# Substitutions in a nanobody against a STAS domain-containing protein

The target is a STAS domain-containing protein from Gammaproteobacteria.

Target sequence: MNKGQIFVGETDGNYLIKMNGDVRVTLCASLNHYVERIFTNRNVKNVLVDLLETEGVDSTTLGLLTKLALSSKRLFGVAPLLFCDNPGILRTLESMSLDEIFSIIDQPSTASGVEGGLEELPCDNCDEEEARRSVLEAHRLLVEINPQCEAEFIDLIHYLEDEVNKQF

Starting nanobody: QLQLVESGGGLVQAGGSLRLSCTASGSANGMGWFRQGPGKEREFVASIKVRNGRIYYVDSVKGRFTISRDNAKNTLYLQMNSLKSEDTAVYYCAAFRIVNGSRTRHWGKGTRVTVSS

Predicted starting complex, target first:
């Protein structure tokens, strides 16, 4: 299992997020920060998530992908695309209803519209509070669209809510 | 403003069956059943995704309960067989909608199921 990496790029309102290897929670604050940065831009034309080299995703990553898809549609009317041809990853995506909020494409001949080099997002370089908020947000979204997961995640969500709210 | 109306609750002896119905006033991305037993928190029971038909159950009801949906009537059903006393609860129909990326969850008023021994 290869170490997870996330690469990002933008060209003329076309956004690409490419995930390689086993993408884990250690990248969640960086990913969430990039997703929020997309949404400060007024000219978002396309959003593409490339999972063709993805070997694994965790629930936090799935929740942040959910945030990306829902926000793209809500803020810009953009139906996000997702490249994936790995049956194991496809089953994971479908278990959390990402097939209902992304257009999943298993034939990766289509160009992304992103030119030039991609930027790698930093790993293990985030504020612990920012990571906790990202994990909490991700799991709230997953439960909202996947009520069958509530029993699995509710203790984590309550724990994180208590930790975030202690700052008041 | 999605409205959900449940029916079919009642009193039944252990080992018996009931069929719950929930009629929705409009479309939803998914529908399901939750229940709240005496002194307990509301818990997930079963759900169905409208677009792809994928069905989920909590482990304690697998093999005994069957969820189904009539698309033409916008009606969700829960067939409950081999009922146990621990199935006693108020059963709530729930629906969620995603409209232009916005998420809402809707609840019915509930229908009471009492399983006597």
């Amino acid at each position: 299992m290869n170490k997870g990496q996330i690469f990002v790029g933008e060209t003329d309102g076309n956004y690409l997020i490419k995930m390689n290897g086993d993408v884990r929670v250690t990248l969640c604050a960086s990913l969430n920060h990039y997703v929020e940065r997309i949404f400060t831009n007024r000219n978002v034309k396309n959003v593409l998530v490339d999972l063709l080299e993805t070997e694994g995703v965790d629930s936090t990553t799935l929740g942040l992908l959910t945030k990306l898809a829902l926000s793209s549609k809500r803020l810009f009317g953009v139906a996000p695309l997702l490249f994936c041809d790995n049956p194991g990853i496809l089953r994971t995506l479908e278990s959390m209803s990402l097939d209902e909020i992304f257009s999943i494409i298993d034939q990766p001949s289509t160009a992304s519209g992103v030119e030039g080099g991609l930027e790698e997002l930093p790993c293990d370089n985030c504020d612990e509070e920012e990571a906790r908020r990202s994990v909490l947000e991700a799991h709230r979204l997953l439960v909202e669209i996947n009520p069958q997961c509530e029993a699995e995640f509710i203790d984590l969500i309550h724990y994180l809510e208590d930790e975030v709210n202690k700052q008041f | 403003q999605l409205q959900l109306v449940e029916s079919g609750g009642g009193l039944v002896q252990a080992g018996g069956s009931l069929r719950l119905s929930c009629t929705a006033s409009g479309s939803a991305n998914g529908m399901g059943w939750f229940r709240q037993g005496p002194g307990k928190e509301r818990e997930f029971v079963a759900s169905i995704k409208v677009r792809n038909g994928r069905i989920y159950y909590v482990d304690s009801v697998k093999g005994r309960f069957t969820i189904s949906r009539d698309n033409a009537k916008n009606t969700l059903y829960l067939q409950m067989n081999s009922l146990k006393s621990e199935d006693t609860a108020v059963y709530y129909c729930a629906a969620f909608r995603i409209v232009n990326g916005s998420r809402t969850r809707h609840w019915g008023k509930g229908t009471r199921v009492t399983v006597s021994s």

All structures and binding outcomes here are computed predictions, not experimental measurements.

## Step 1: R54A and R105E

With each chain numbered sequentially, binder R54 grazes target E94 and S95, while binder R105 hydrogen-bonds to the backbone of target V143 and E144. The R54A/R105E form is predicted to grip far less tightly than the starting design, which remains the parent, the best design so far. No reliable pose emerges. Glutamate cannot donate arginine's hydrogen bonds and may repel target E144, although R54A could also contribute.

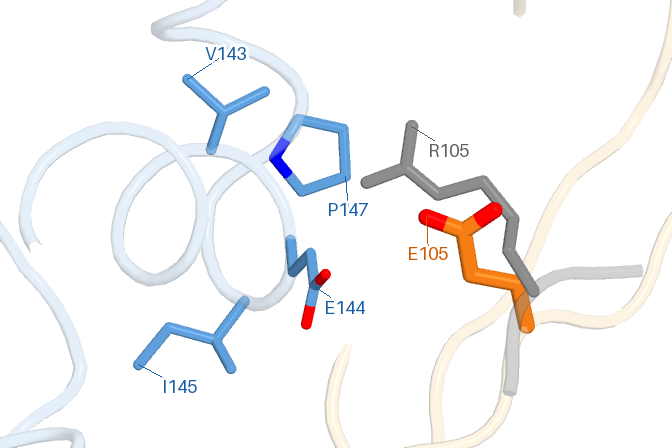
R105E beside target V143, E144 and P147, with the old side chain gray, the new one orange and target residues blue. The close-ups each come from a single predicted structure, whose polar contacts are dashed; a bond that most other predictions lack is treated as absent in the text.

## Step 2: G101Y

Binder G101 lightly touches target L70, K73 and R74. With tyrosine here, predicted binding weakens sharply, and the binder cannot be placed with confidence. The loop may need a backbone shape that glycine adopts most easily.

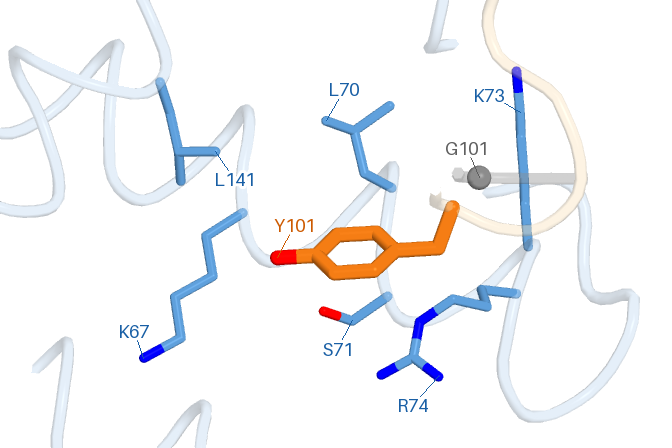
G101Y near target L70, K73 and R74.

## Step 3: S102Y

Binder S102 makes only glancing contact with target R74. The S102Y variant is predicted to engage far more strongly and becomes the parent. The tyrosine rests against R74, which also gains a hydrogen bond to the backbone of binder G101. An aromatic ring suits arginine's flat, charged group and may hold it in place for that bond.

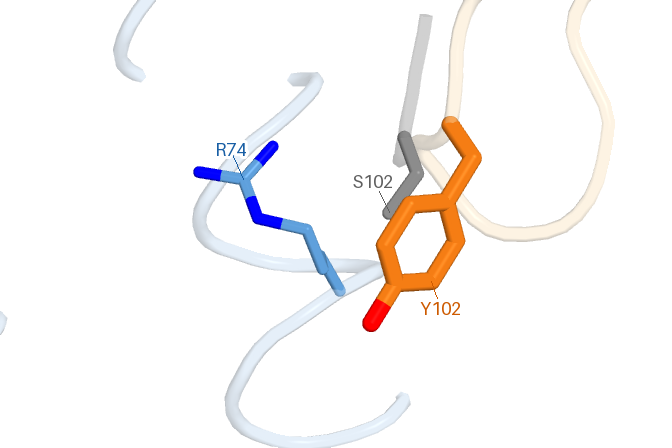
S102Y beside target R74.

## Step 4: R103H and T104S

Binder R103 lies against target L70, E144 and I145, forming a salt bridge with E144 but sitting near the like charge of target R74. Binder T104 has no steady contact. Computationally, the binder carrying R103H and T104S compares very favorably with the parent, and both are kept.

H103 contacts target L141, E144 and I145. Relief of repulsion from R74 may outweigh the lost salt bridge, though the effect of T104S, still without steady contact, cannot be separated.

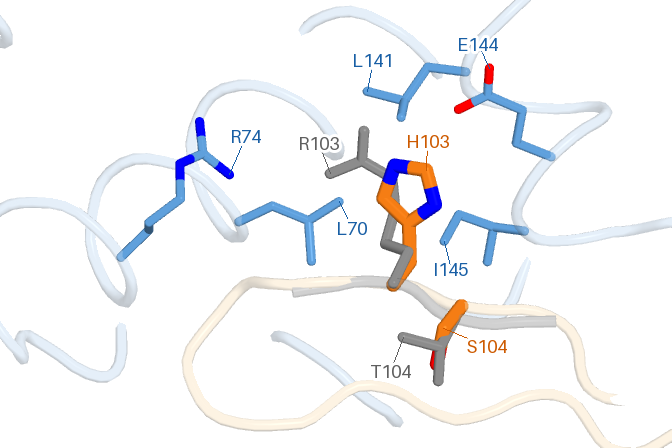
R103H and T104S with target L70, R74, L141, E144 and I145.

## Step 5: G101Q

The backbone of binder G101 now hydrogen-bonds to target R74. With G101Q, predicted affinity is greatly diminished, and the parent stands. No dependable pose is found. Since glutamine fares like tyrosine, the loss of glycine itself probably matters.

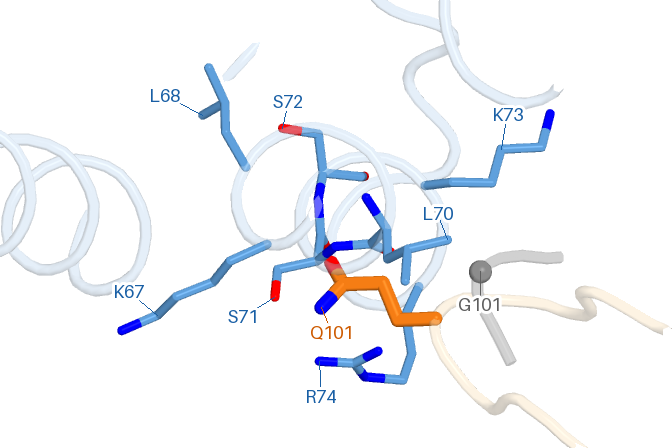
G101Q, laid onto the parent's pose, near target L70, K73 and R74.

## Step 6: N100E, G101D and Y102D

Binder N100 brushes target K73 and R74, while binder G101 and Y102 hold R74 by backbone and ring. When all three become acidic, modelled binding deteriorates severely, and none is kept.

Binder E100 and D101 only skim R74, and D102 has no steady contact. Elsewhere, binder R105 gains a salt bridge to target E150, but binder R54 loses one to target E94, and binder H103 leaves target L141 and I145. Complementary charge apparently cannot replace the loop's fit.

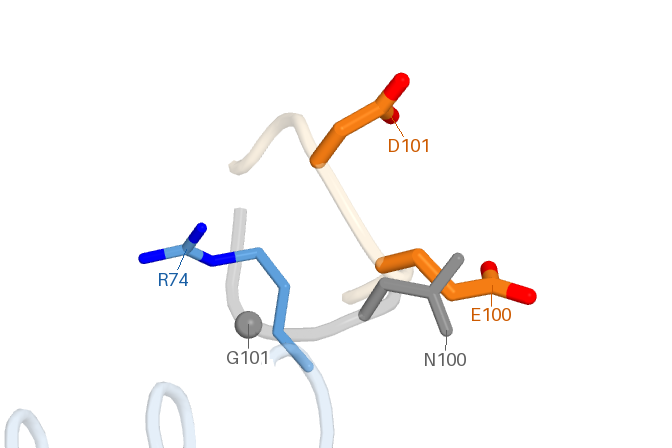
G101D and N100E near target R74, with the parent laid onto the new pose.

## Step 7: N100W and R105W

Binder N100 sits at the fringe of target K73 and R74, and binder R105 hydrogen-bonds to the backbone of target V143. The double tryptophan form is expected to grip far less tightly and is set aside. Without a trustworthy pose, contacts cannot explain this, though a rigid ring may be a poor substitute for arginine's flexible reach.

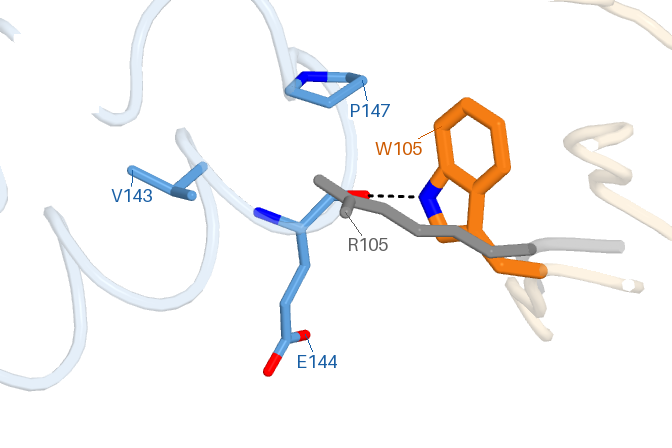
R105W beside target V143, E144 and P147.

## Step 8: I98V

Binder I98 nestles against target I101 and I145. For I98V, the prediction is weakened binding, so isoleucine stays. Valine scarcely reaches target L70, I101 and I145. One carbon smaller, it probably underfills this hydrophobic patch.

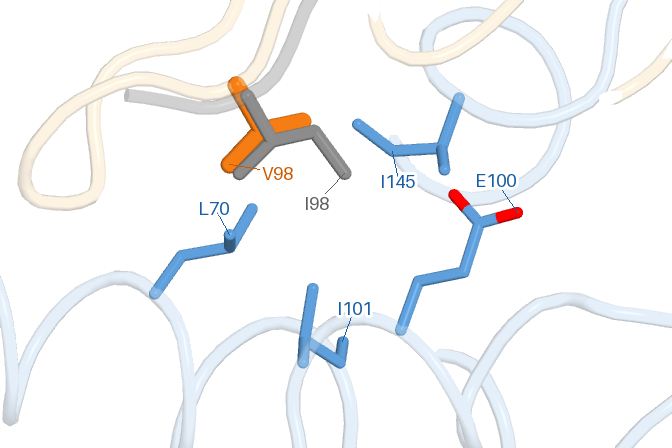
I98V among target L70, I101 and I145.

## Step 9: R54Y, I55T and H103P

Binder R54 forms a salt bridge with target E94, binder I55 has no steady contact, and binder H103 meets target L141, E144 and I145. The triple variant is predicted to engage more strongly and becomes the parent.

Y54 hydrogen-bonds to E94 and lies against target E94 and S95, P103 contacts target L70, E144 and I145, and T55 remains uninvolved. Binder K49 gains hydrogen bonds to the E94 and S95 backbone and contact with target S97. Tyrosine may improve the fit and proline may stiffen the loop, but neither effect is isolated.

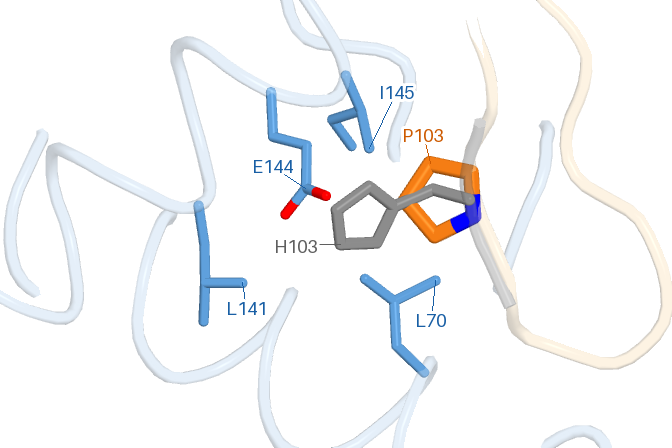
H103P with target L70, L141, E144 and I145.

## Step 10: R51G and Y56H

Binder R51 forms a salt bridge with target D99 and touches target E100. Binder Y56 hydrogen-bonds to the backbone of target S95 and leans on target Q148. Computationally, the binder carrying R51G and Y56H compares unfavorably with the parent, which stays.

G51 loses steady contact, and H56 keeps only Q148. A new hydrogen bond from binder N52 to D99 seems insufficient compensation.

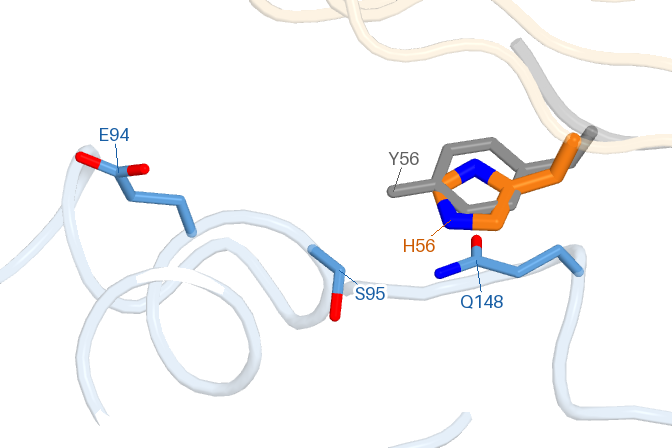
Y56H near target E94, S95 and Q148.

## Step 11: N100E and R105Y

Binder N100 skims target K73 and R74, while binder R105 hydrogen-bonds to the backbone of target V143 and rests on target P147. With N100E and R105Y, predicted affinity falls steeply, and neither is kept.

The glutamate remains peripheral. Y105 retains P147 but bonds to the backbone of target E144 instead. Binder F44 and F96 lose P147, and target I145 exchanges binder I98 for F96, suggesting that the hydrophobic contacts have shifted unfavorably.

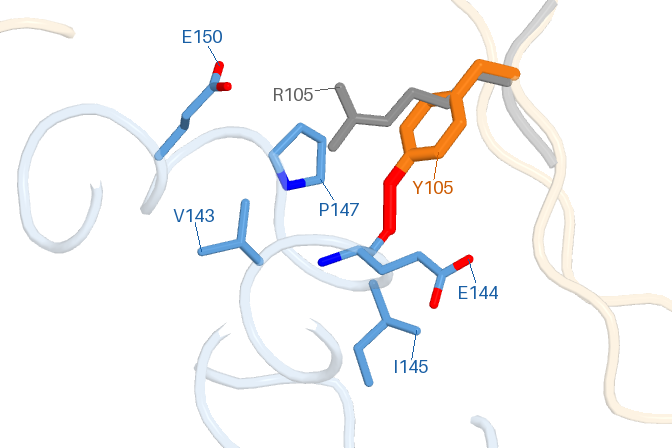
R105Y beside target V143, E144 and P147.

## Step 12: Y56F and P103Y

Binder Y56 touches target Q148 and hydrogen-bonds to the backbone of target S95, while binder P103 meets target L70, E144 and I145. With Y56F and P103Y, modelled binding persists about unchanged, and the parent is retained.

F56 contacts S95 and Q148 without the hydrogen bond, and Y103 adds target L141. Binder K49 changes hydrogen-bond partners, and binder R51 loses its salt bridge. Gains and losses may cancel.

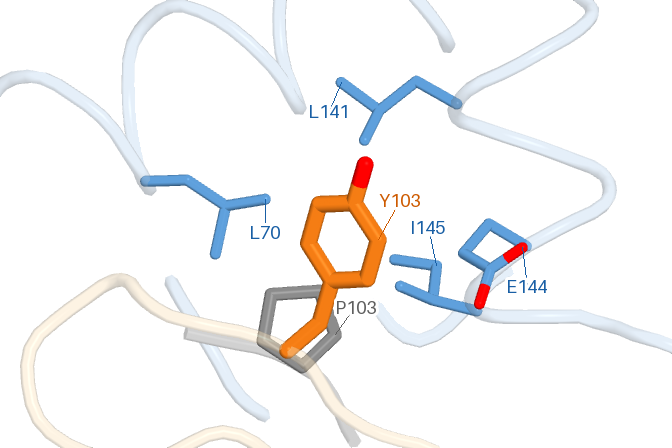
P103Y with target L70, L141, E144 and I145.

## Step 13: G101K

Binder G101 holds target R74 through a backbone hydrogen bond. The G101K form is predicted to grip far less tightly, so glycine stays. The bond survives, leaving the loss unexplained by contacts. Loop strain or repulsion from target K73 and R74 may be responsible.

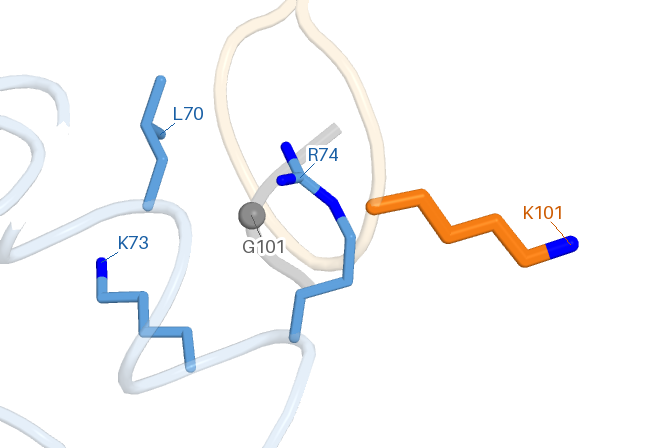
G101K near target L70, K73 and R74.

## Step 14: Y54R, F96Y and Y102E

Binder Y54 contacts target E94 and S95, binder F96 target P147, and binder Y102 target R74. For the three substitutions together, the prediction is weakened binding, and the parent stands.

Y96 adds target I145, and E102 forms a salt bridge with R74. However, R54 makes only faint contact, and the hydrogen bonds from binder positions 54, 56 and 101 disappear. These losses plausibly outweigh the new charge pair.

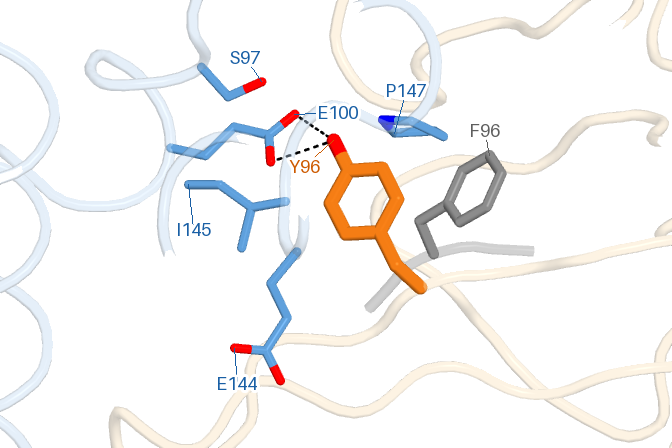
F96Y near target I145 and P147.

## Step 15: N100E

Binder N100 just reaches target K73 and R74. With N100E alone, predicted affinity is roughly retained, and the parent stays. Glutamate makes the same light contacts, although binder R51 loses its salt bridge to target D99. This tolerance points to R105Y as the main liability in step 11.

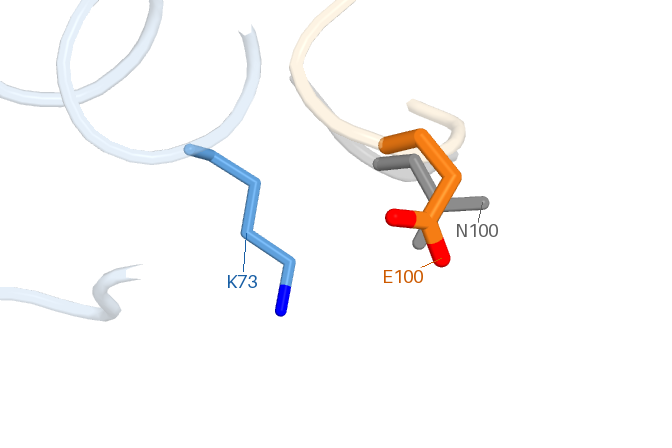
N100E beside target K73.

## Step 16: N29H, K49H and G101W

Binder N29 hydrogen-bonds to target E100, binder K49 to target S97 and the E94 and S95 backbone, and binder G101 to target R74. Computationally, the binder carrying all three substitutions compares unfavorably with the parent and is not kept.

H29 still touches E100 but bonds to the backbone of target I145. H49 keeps the E94 bond and adds one to target Q148, losing those to S95 and S97. W101 preserves the R74 bond and spreads over target L70, K73, R74 and I101, while binder I98 loses target I101. A large residue can thus fit here, though perhaps at the expense of existing contacts.

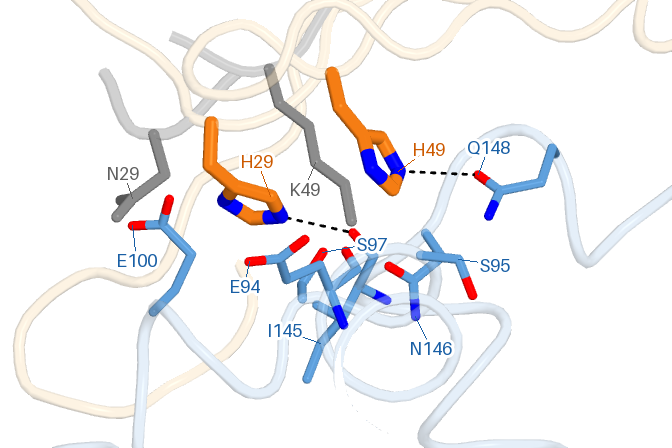
K49H and N29H with target E94, S95, S97, E100, I145 and Q148.

## The resulting design

The best design is that of step 9, predicted to bind far better than the start. It carries R54Y, I55T, S102Y, R103P and T104S.

Final sequence: QLQLVESGGGLVQAGGSLRLSCTASGSANGMGWFRQGPGKEREFVASIKVRNGYTYYVDSVKGRFTISRDNAKNTLYLQMNSLKSEDTAVYYCAAFRIVNGYPSRHWGKGTRVTVSS

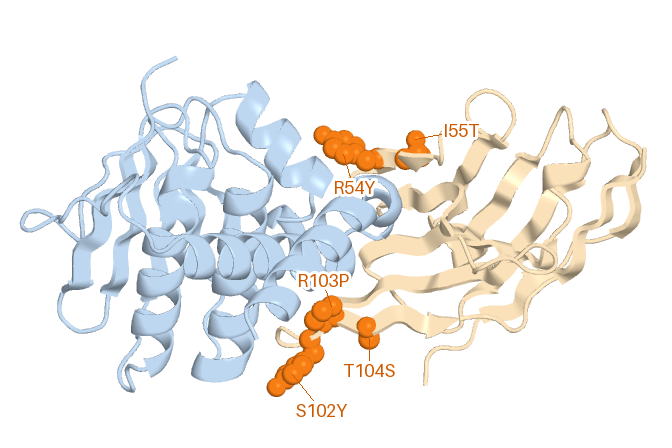
The final complex, with the target pale blue, the binder pale orange and side chains that differ from the start as orange spheres.

## What this target wants from a binder

Around target R74, the predictions favor glycine at binder position 101 and tyrosine at 102. The patch of target L70, I101 and I145 suits isoleucine at binder 98 and an uncharged ring, such as proline, at 103. Binder F34, F44 and F96 surround target P147, with arginine preferred at 105 to reach the neighboring backbone.

Along target E94 to E100, the favored binder offers hydrogen-bond donors at N29 and K49, a positive charge at R51, and aromatic rings at 54 and 56, though this evidence comes from combined substitutions.

The predictions argue against replacing binder G101 or R105, shortening I98, or trading close-fitting rings for charges merely because an opposite charge lies nearby.